A tyrosine sits on a helix of our target, restriction endonuclease subunit S, with other aromatic rings clustered around it. Beside that cluster runs a long helix that mixes leucine and isoleucine with charged and polar side chains. This is the site, and we approach it with a helical minibinder of 66 residues.

Here is the target: MKLKDIIEKTISGDWGNEQYLDETPCAICCVRGADIVPIENSNFDGIPKRYVSEKSLKSRALEVGDIVIEKSGGSPTQSTGRVSYISEALIKCKSHVLCSNFCCAIRIKKVWNPKFVYYFWKYTYSVGVFFNFEGKTSGLKNLQLDNALNSIEIPDFPKTMQDSIVETLSKIETKIALNREINRNLPLSA

And here is the starting binder: MTEKEAEFFKYSYLDVMNTIFKTGENISIKKINDLFEKTLEEVFDKDEYDSVKEAAEIFLEELRNS

Nobody has measured binding here; every structure and every effect is computed.

That tyrosine is Tyr119 of the target, and the binder's first helix meets it with Tyr13, Met17 and Phe21. From the same helix, Phe9, Val16 and Ile20 lie along the target's long helix, while the binder's third helix adds Phe59 and a salt bridge from Glu62 to target Lys175. Each mutant is built on the best design so far, the baseline, and compared with it. Substitutions are always in the binder.

We begin with Glu7His and Ile32Lys together, and predicted affinity decreases sharply. Position 7 has no lasting contact with either side chain. On the second helix, Ile32 only grazes target Thr168, whereas lysine rests against it and forms a hydrogen bond. Meanwhile, binder Met17 loses target Tyr119. Partly burying a charge may cost more than the new bond repays, but we cannot separate the two substitutions.

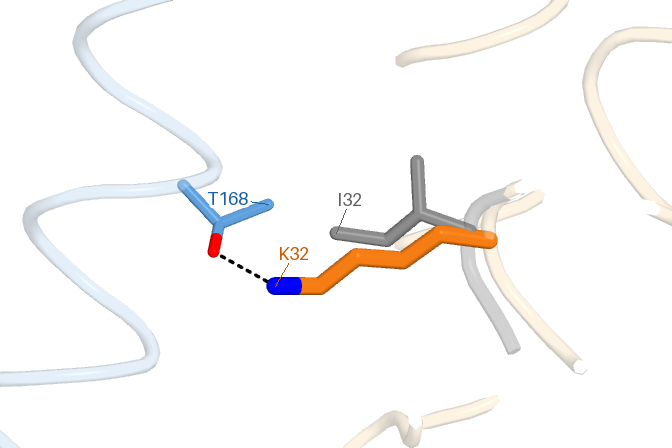
Ile32Lys beside target Thr168, with the old side chain in gray, the new one in orange and the target in blue. Only one of the repeated predictions is pictured each time, with dashes for its possible hydrogen bonds; a bond that most other predictions lack is treated as absent in the text.

Now take Phe9Val with Asn26Trp. The calculation strongly disfavors the pair and cannot place the binder reliably. In the baseline, Phe9 lies against target Ile172 and Lys175, and the loop residue Asn26 touches target Met161. Valine may be too short, or tryptophan too bulky.

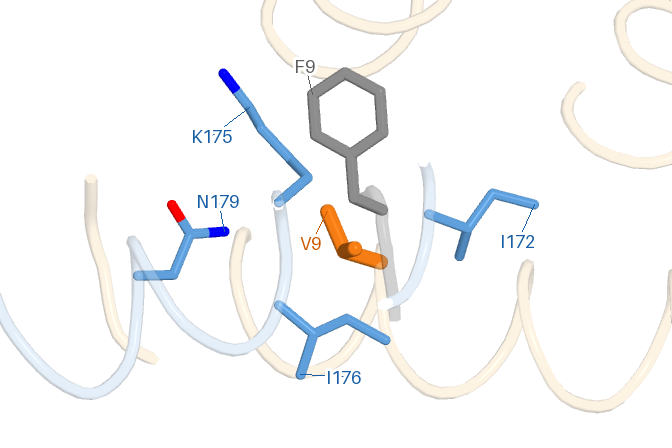
Phe9Val with target Ile172, Lys175, Ile176 and Asn179.

Leu14Ile with Glu62Arg leaves predicted affinity essentially unchanged. The binder shifts, and position 14, previously free, touches target Ser126. Position 62 trades its salt bridge to target Lys175 for a hydrogen bond to Asn179, while binder Phe9 and Tyr13 give up some contact. Gains and losses may cancel, and we keep the baseline.

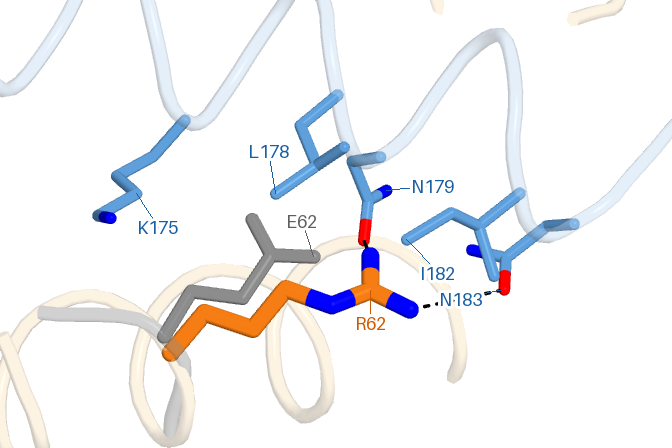
Glu62Arg near target Lys175 and Asn179, with the old binder superimposed on the new pose.

Met17Tyr, on its own, is heavily disfavored. Methionine fits among target Tyr119, Tyr123 and Leu169, and with tyrosine no dependable arrangement emerges. Presumably a space that accepts a flexible aliphatic chain cannot take a rigid ring tipped with a hydroxyl.

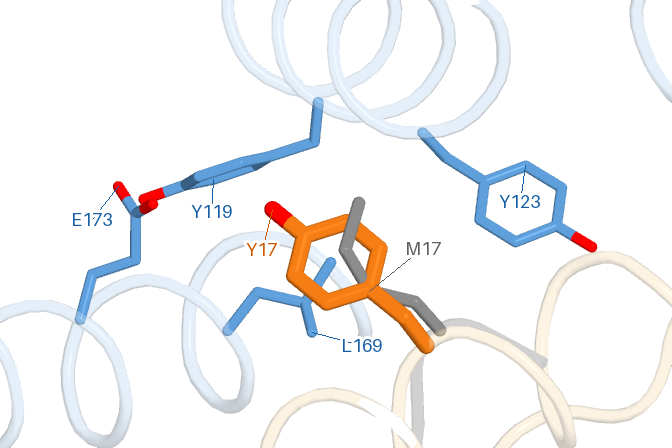
Met17Tyr among target Tyr119, Tyr123, Leu169 and Glu173.

What about Phe9Val with Lys10Ile? Predicted affinity decreases steeply, and the binder's placement is uncertain. Lys10 only brushes target Ile176 in the baseline, so suspicion falls on removing the ring that covers target Ile172 and Lys175. Both mutants carrying Val9 fare badly, although neither tests it alone.

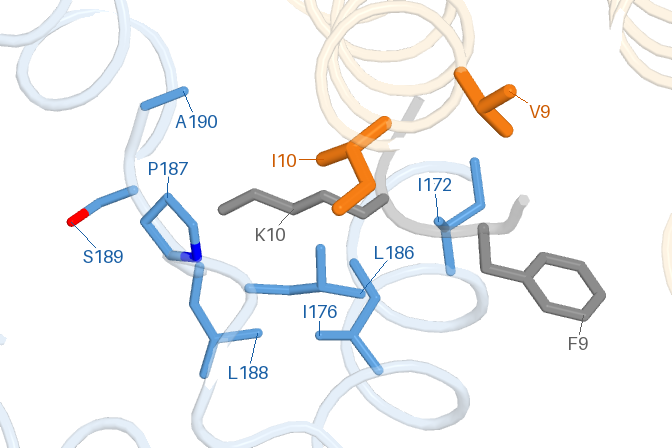
Lys10Ile and Phe9Val overlaid on the earlier pose, with target residues including Ile172 and Ile176.

The next mutant combines Ala6Gly, Glu7Arg, Leu14Phe and Phe21His, and it is strongly disfavored, with no trustworthy complex to inspect. In the baseline, positions 7 and 14 make no steady contact, Ala6 touches target Asn179, and Phe21 nestles among target Phe116, Tyr119, Phe120 and Tyr123. Histidine may be too polar for that aromatic pocket, and glycine tends to loosen a helix, but we cannot apportion the blame.

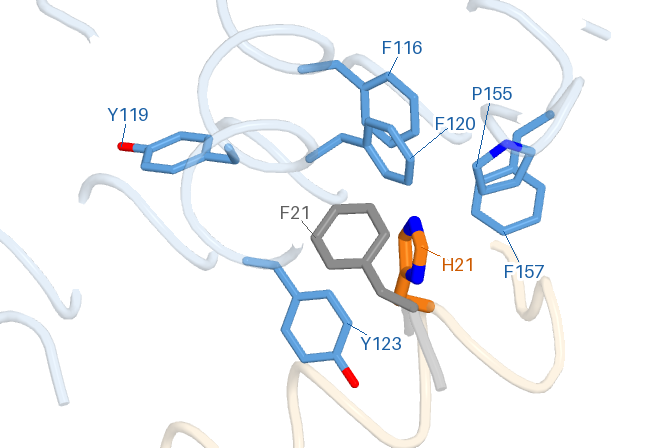
Phe21His overlaid on the earlier pose, among target Phe116, Tyr119, Phe120 and Tyr123.

With Met17Leu alone, predicted affinity decreases. The binder shifts, and leucine meets target Phe157 and Ile165 instead of Tyr119, Tyr123 and Leu169. Binder Phe9 loses target Lys175, and binder Tyr13 loses its hydrogen bond to target Lys122. In this particular sequence, leucine seems to bring a poorer alignment of the helix.

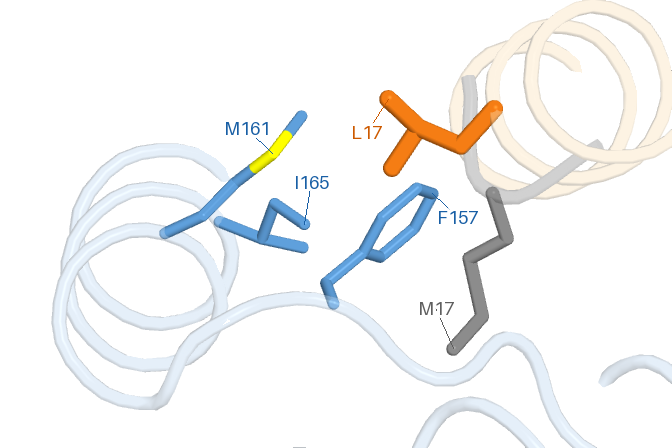
Met17Leu with target Phe157, Met161 and Ile165, the old binder superimposed on the new pose.

Over on the third helix, Tyr49Lys is favored by the calculation. Neither side chain holds a contact with the target, so the interface offers no explanation. An effect on the binder's own fold or surface is conceivable. Lys49 enters the baseline.

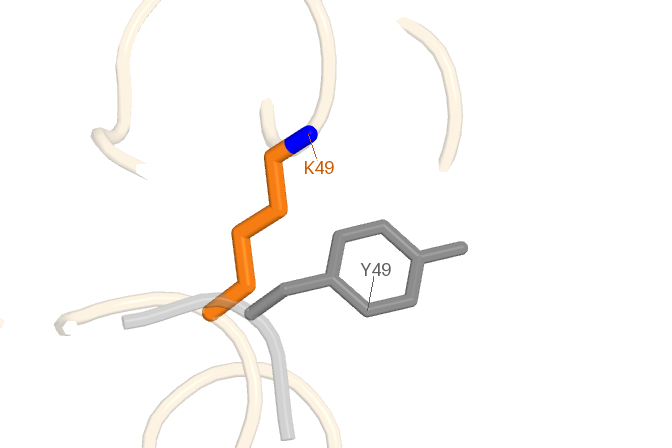
Tyr49Lys, with no target residue near enough to be drawn.

Back on the first helix, Asn18Lys decreases predicted affinity. Asparagine only skims target Tyr123 in this baseline, and lysine lies against the ring. Yet binder Tyr13 loses its hydrogen bonds to target Lys122 and Glu173, and binder Lys10 leaves target Ile176. Perhaps the local gain comes at too high a price along the helix.

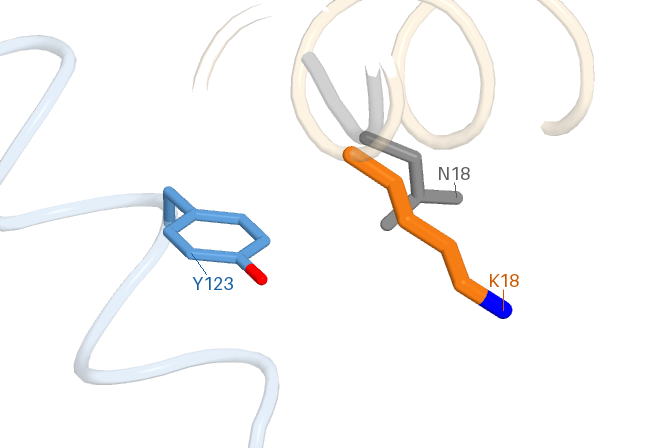
Asn18Lys beside target Tyr123.

Then comes Glu5Ile, and predicted affinity increases. Glutamate has no stable partner, whereas isoleucine rests on target Asn179. Binder Thr2 also engages that asparagine, hydrogen bonding to its backbone, as binder Ala6 lets go. A nonpolar side chain plausibly helps seat the beginning of the helix. We carry Ile5 forward.

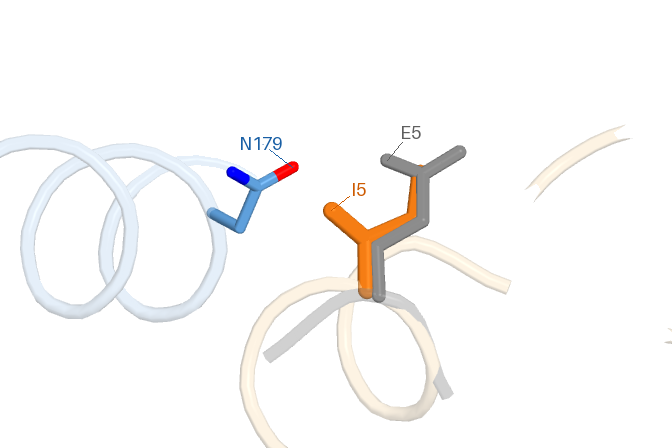
Glu5Ile beside target Asn179.

The calculation disfavors Ser12Leu. Serine hardly reaches target Ile172, leucine settles against it, and binder Asn18 gains a hydrogen bond to target Tyr123. These contacts do not explain the decrease, and they remind us that added contact need not improve a design.

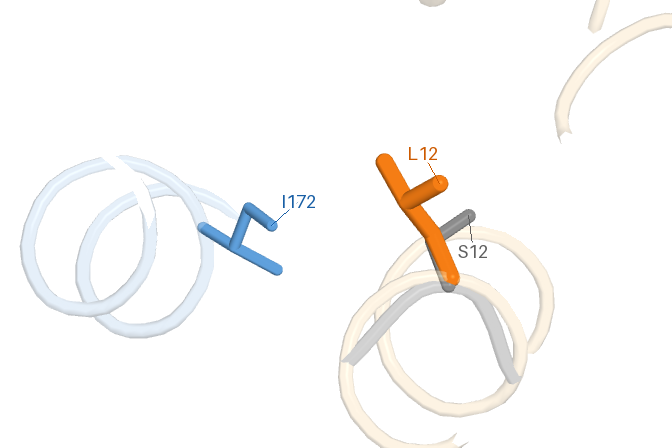
Ser12Leu beside target Ile172.

Here is Glu62Arg by itself: predicted affinity decreases. The salt bridge to target Lys175 disappears, and arginine finds no steady replacement, as we might expect for a positive charge facing another. In the earlier, neutral mutant, the shifted pose and its new contacts may have compensated.

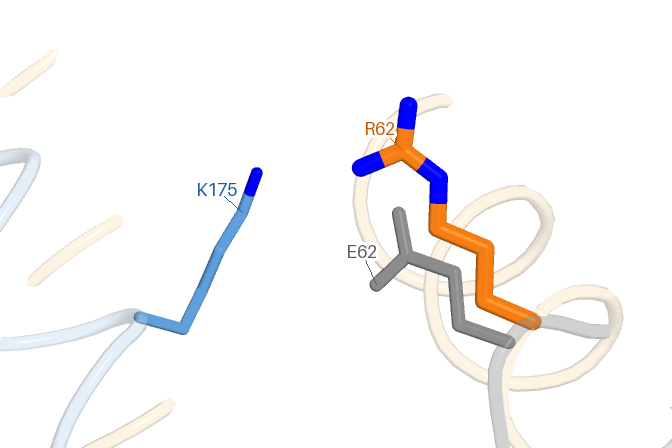
Glu62Arg with target Lys175.

Ile20Glu brings a large decrease in predicted affinity. Isoleucine sits against target Phe157 and Ile165, and with glutamate the binder has no convincing position. The likely reason is that a carboxylate would have to shed water on a greasy patch that offers nothing in return.

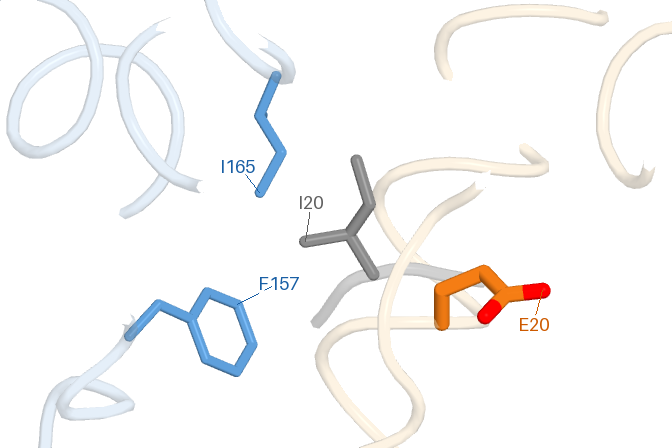
Ile20Glu overlaid on the earlier pose, next to target Phe157 and Ile165.

Now pair Lys10Gln with Met17Leu. This mutant is favored, and both substitutions join the baseline. Glutamine keeps the contact with target Ile176 while removing a positive charge close to target Arg180. Leucine this time retains methionine's partners, target Tyr119, Tyr123 and Leu169, and adds Lys122. Binder Asn18 and Lys22 reach target Tyr123, though binder Thr2 and Tyr13 lose some contact.

Recall that Met17Leu was disfavored alone. Relief of charge repulsion may make the difference, but the baseline has also acquired Ile5 and Lys49, so all we can conclude is that context seems to matter.

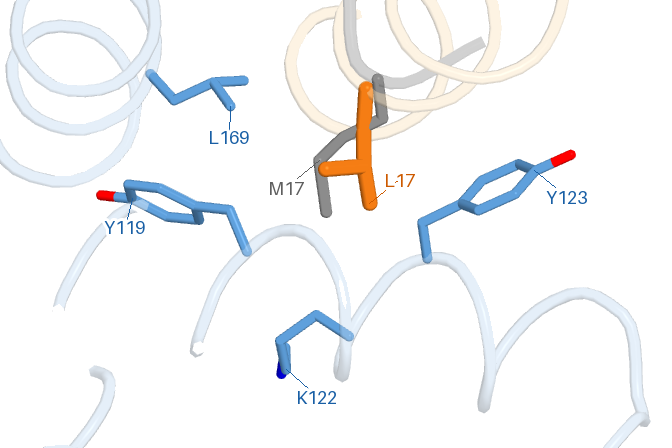
Met17Leu among target Tyr119, Lys122, Tyr123 and Leu169.

Thr2Ser, Leu14Glu, Glu25Lys and Phe36Gln arrive together, and predicted affinity increases. Serine rests on target Asn179, which threonine by now only grazes. Position 25 stays at the fringe of target Phe157 and Met161, and positions 14 and 36 have no persistent contact before or after. Making those two positions polar may suit the binder's surface, but no single substitution can claim the gain. All four are kept.

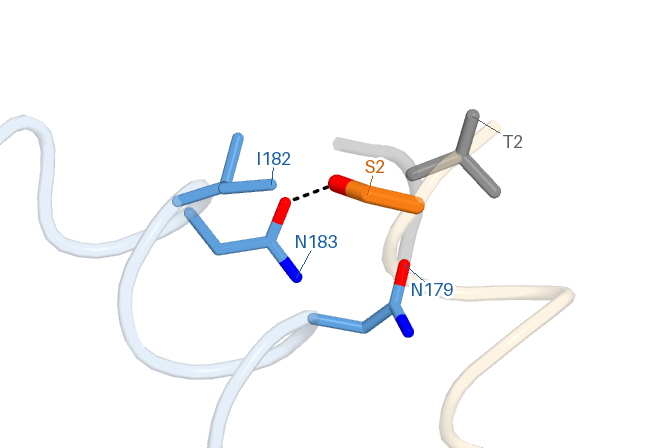
Thr2Ser with target Asn179, Ile182 and Asn183.

Ser2Thr with Ile5Glu restores two starting residues, and the calculation strongly disfavors it. Both positions lose target Asn179. Further along, binder Phe9 comes off target Ile172 and Ile176, and binder Gln10 also leaves Ile176. This fits the idea that Ile5 helps seat the helix, although position 2 may contribute too.

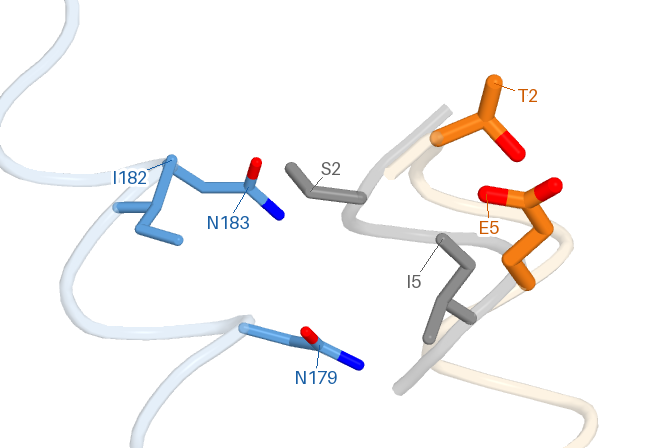
Ser2Thr and Ile5Glu with target Asn179, Ile182 and Asn183.

With Phe59Met, predicted affinity holds about level. Methionine keeps target Ile172 and Lys175 but gives up Lys171, which binder Glu62 and Leu63 now touch as Ser66 loses its hydrogen bond there. A flexible hydrophobic chain can apparently stand in for the ring. The baseline retains phenylalanine.

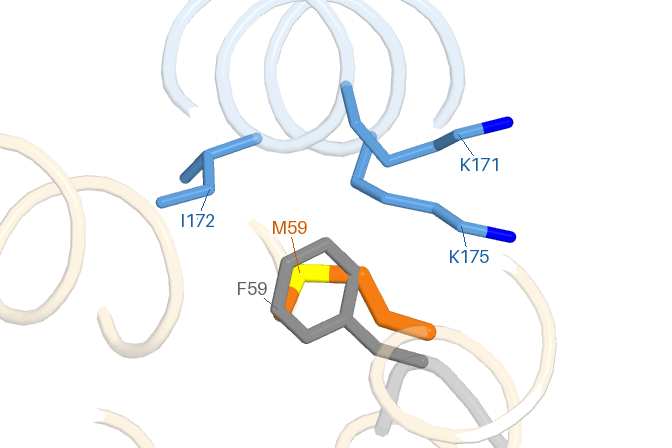
Phe59Met with target Lys171, Ile172 and Lys175.

So the best design overall carries Thr2Ser, Glu5Ile, Lys10Gln, Leu14Glu, Met17Leu, Glu25Lys, Phe36Gln and Tyr49Lys. The calculation favors it over the start by a wide margin and models its interface with confidence.

Its sequence is: MSEKIAEFFQYSYEDVLNTIFKTGKNISIKKINDLQEKTLEEVFDKDEKDSVKEAAEIFLEELRNS

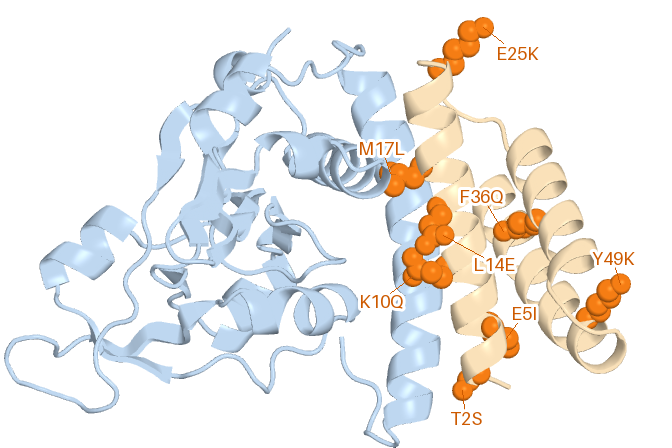
The whole final complex, with the target in pale blue, the binder in pale orange and the side chains that differ from the start as orange spheres.

What, then, does this target want? The predictions favor a helix with a well-fitted hydrophobic face. Binder Phe21 occupies the aromatic pocket around target Tyr119, Ile20 covers target Ile165, and Tyr13, Val16 and Phe9 follow target Leu169, Ile172 and Ile176. Position 17 takes an aliphatic chain, methionine or, in a suitable context, leucine. Near target Asn179 and Arg180, the predictions favor isoleucine at binder position 5 and, less certainly, serine at 2 and neutral glutamine at 10. From the third helix, they favor an acid at 62 facing target Lys175, and accept phenylalanine or methionine at 59. Away from the interface, lysine is preferred to tyrosine at 49.

The same predictions argue against an acid at binder position 20, tyrosine at 17, leucine at 12, lysine at 18 and a lone charge reversal at 62. On the weaker evidence of combined substitutions, they also warn against lysine at 32, shrinking Phe9 and making Phe21 more polar.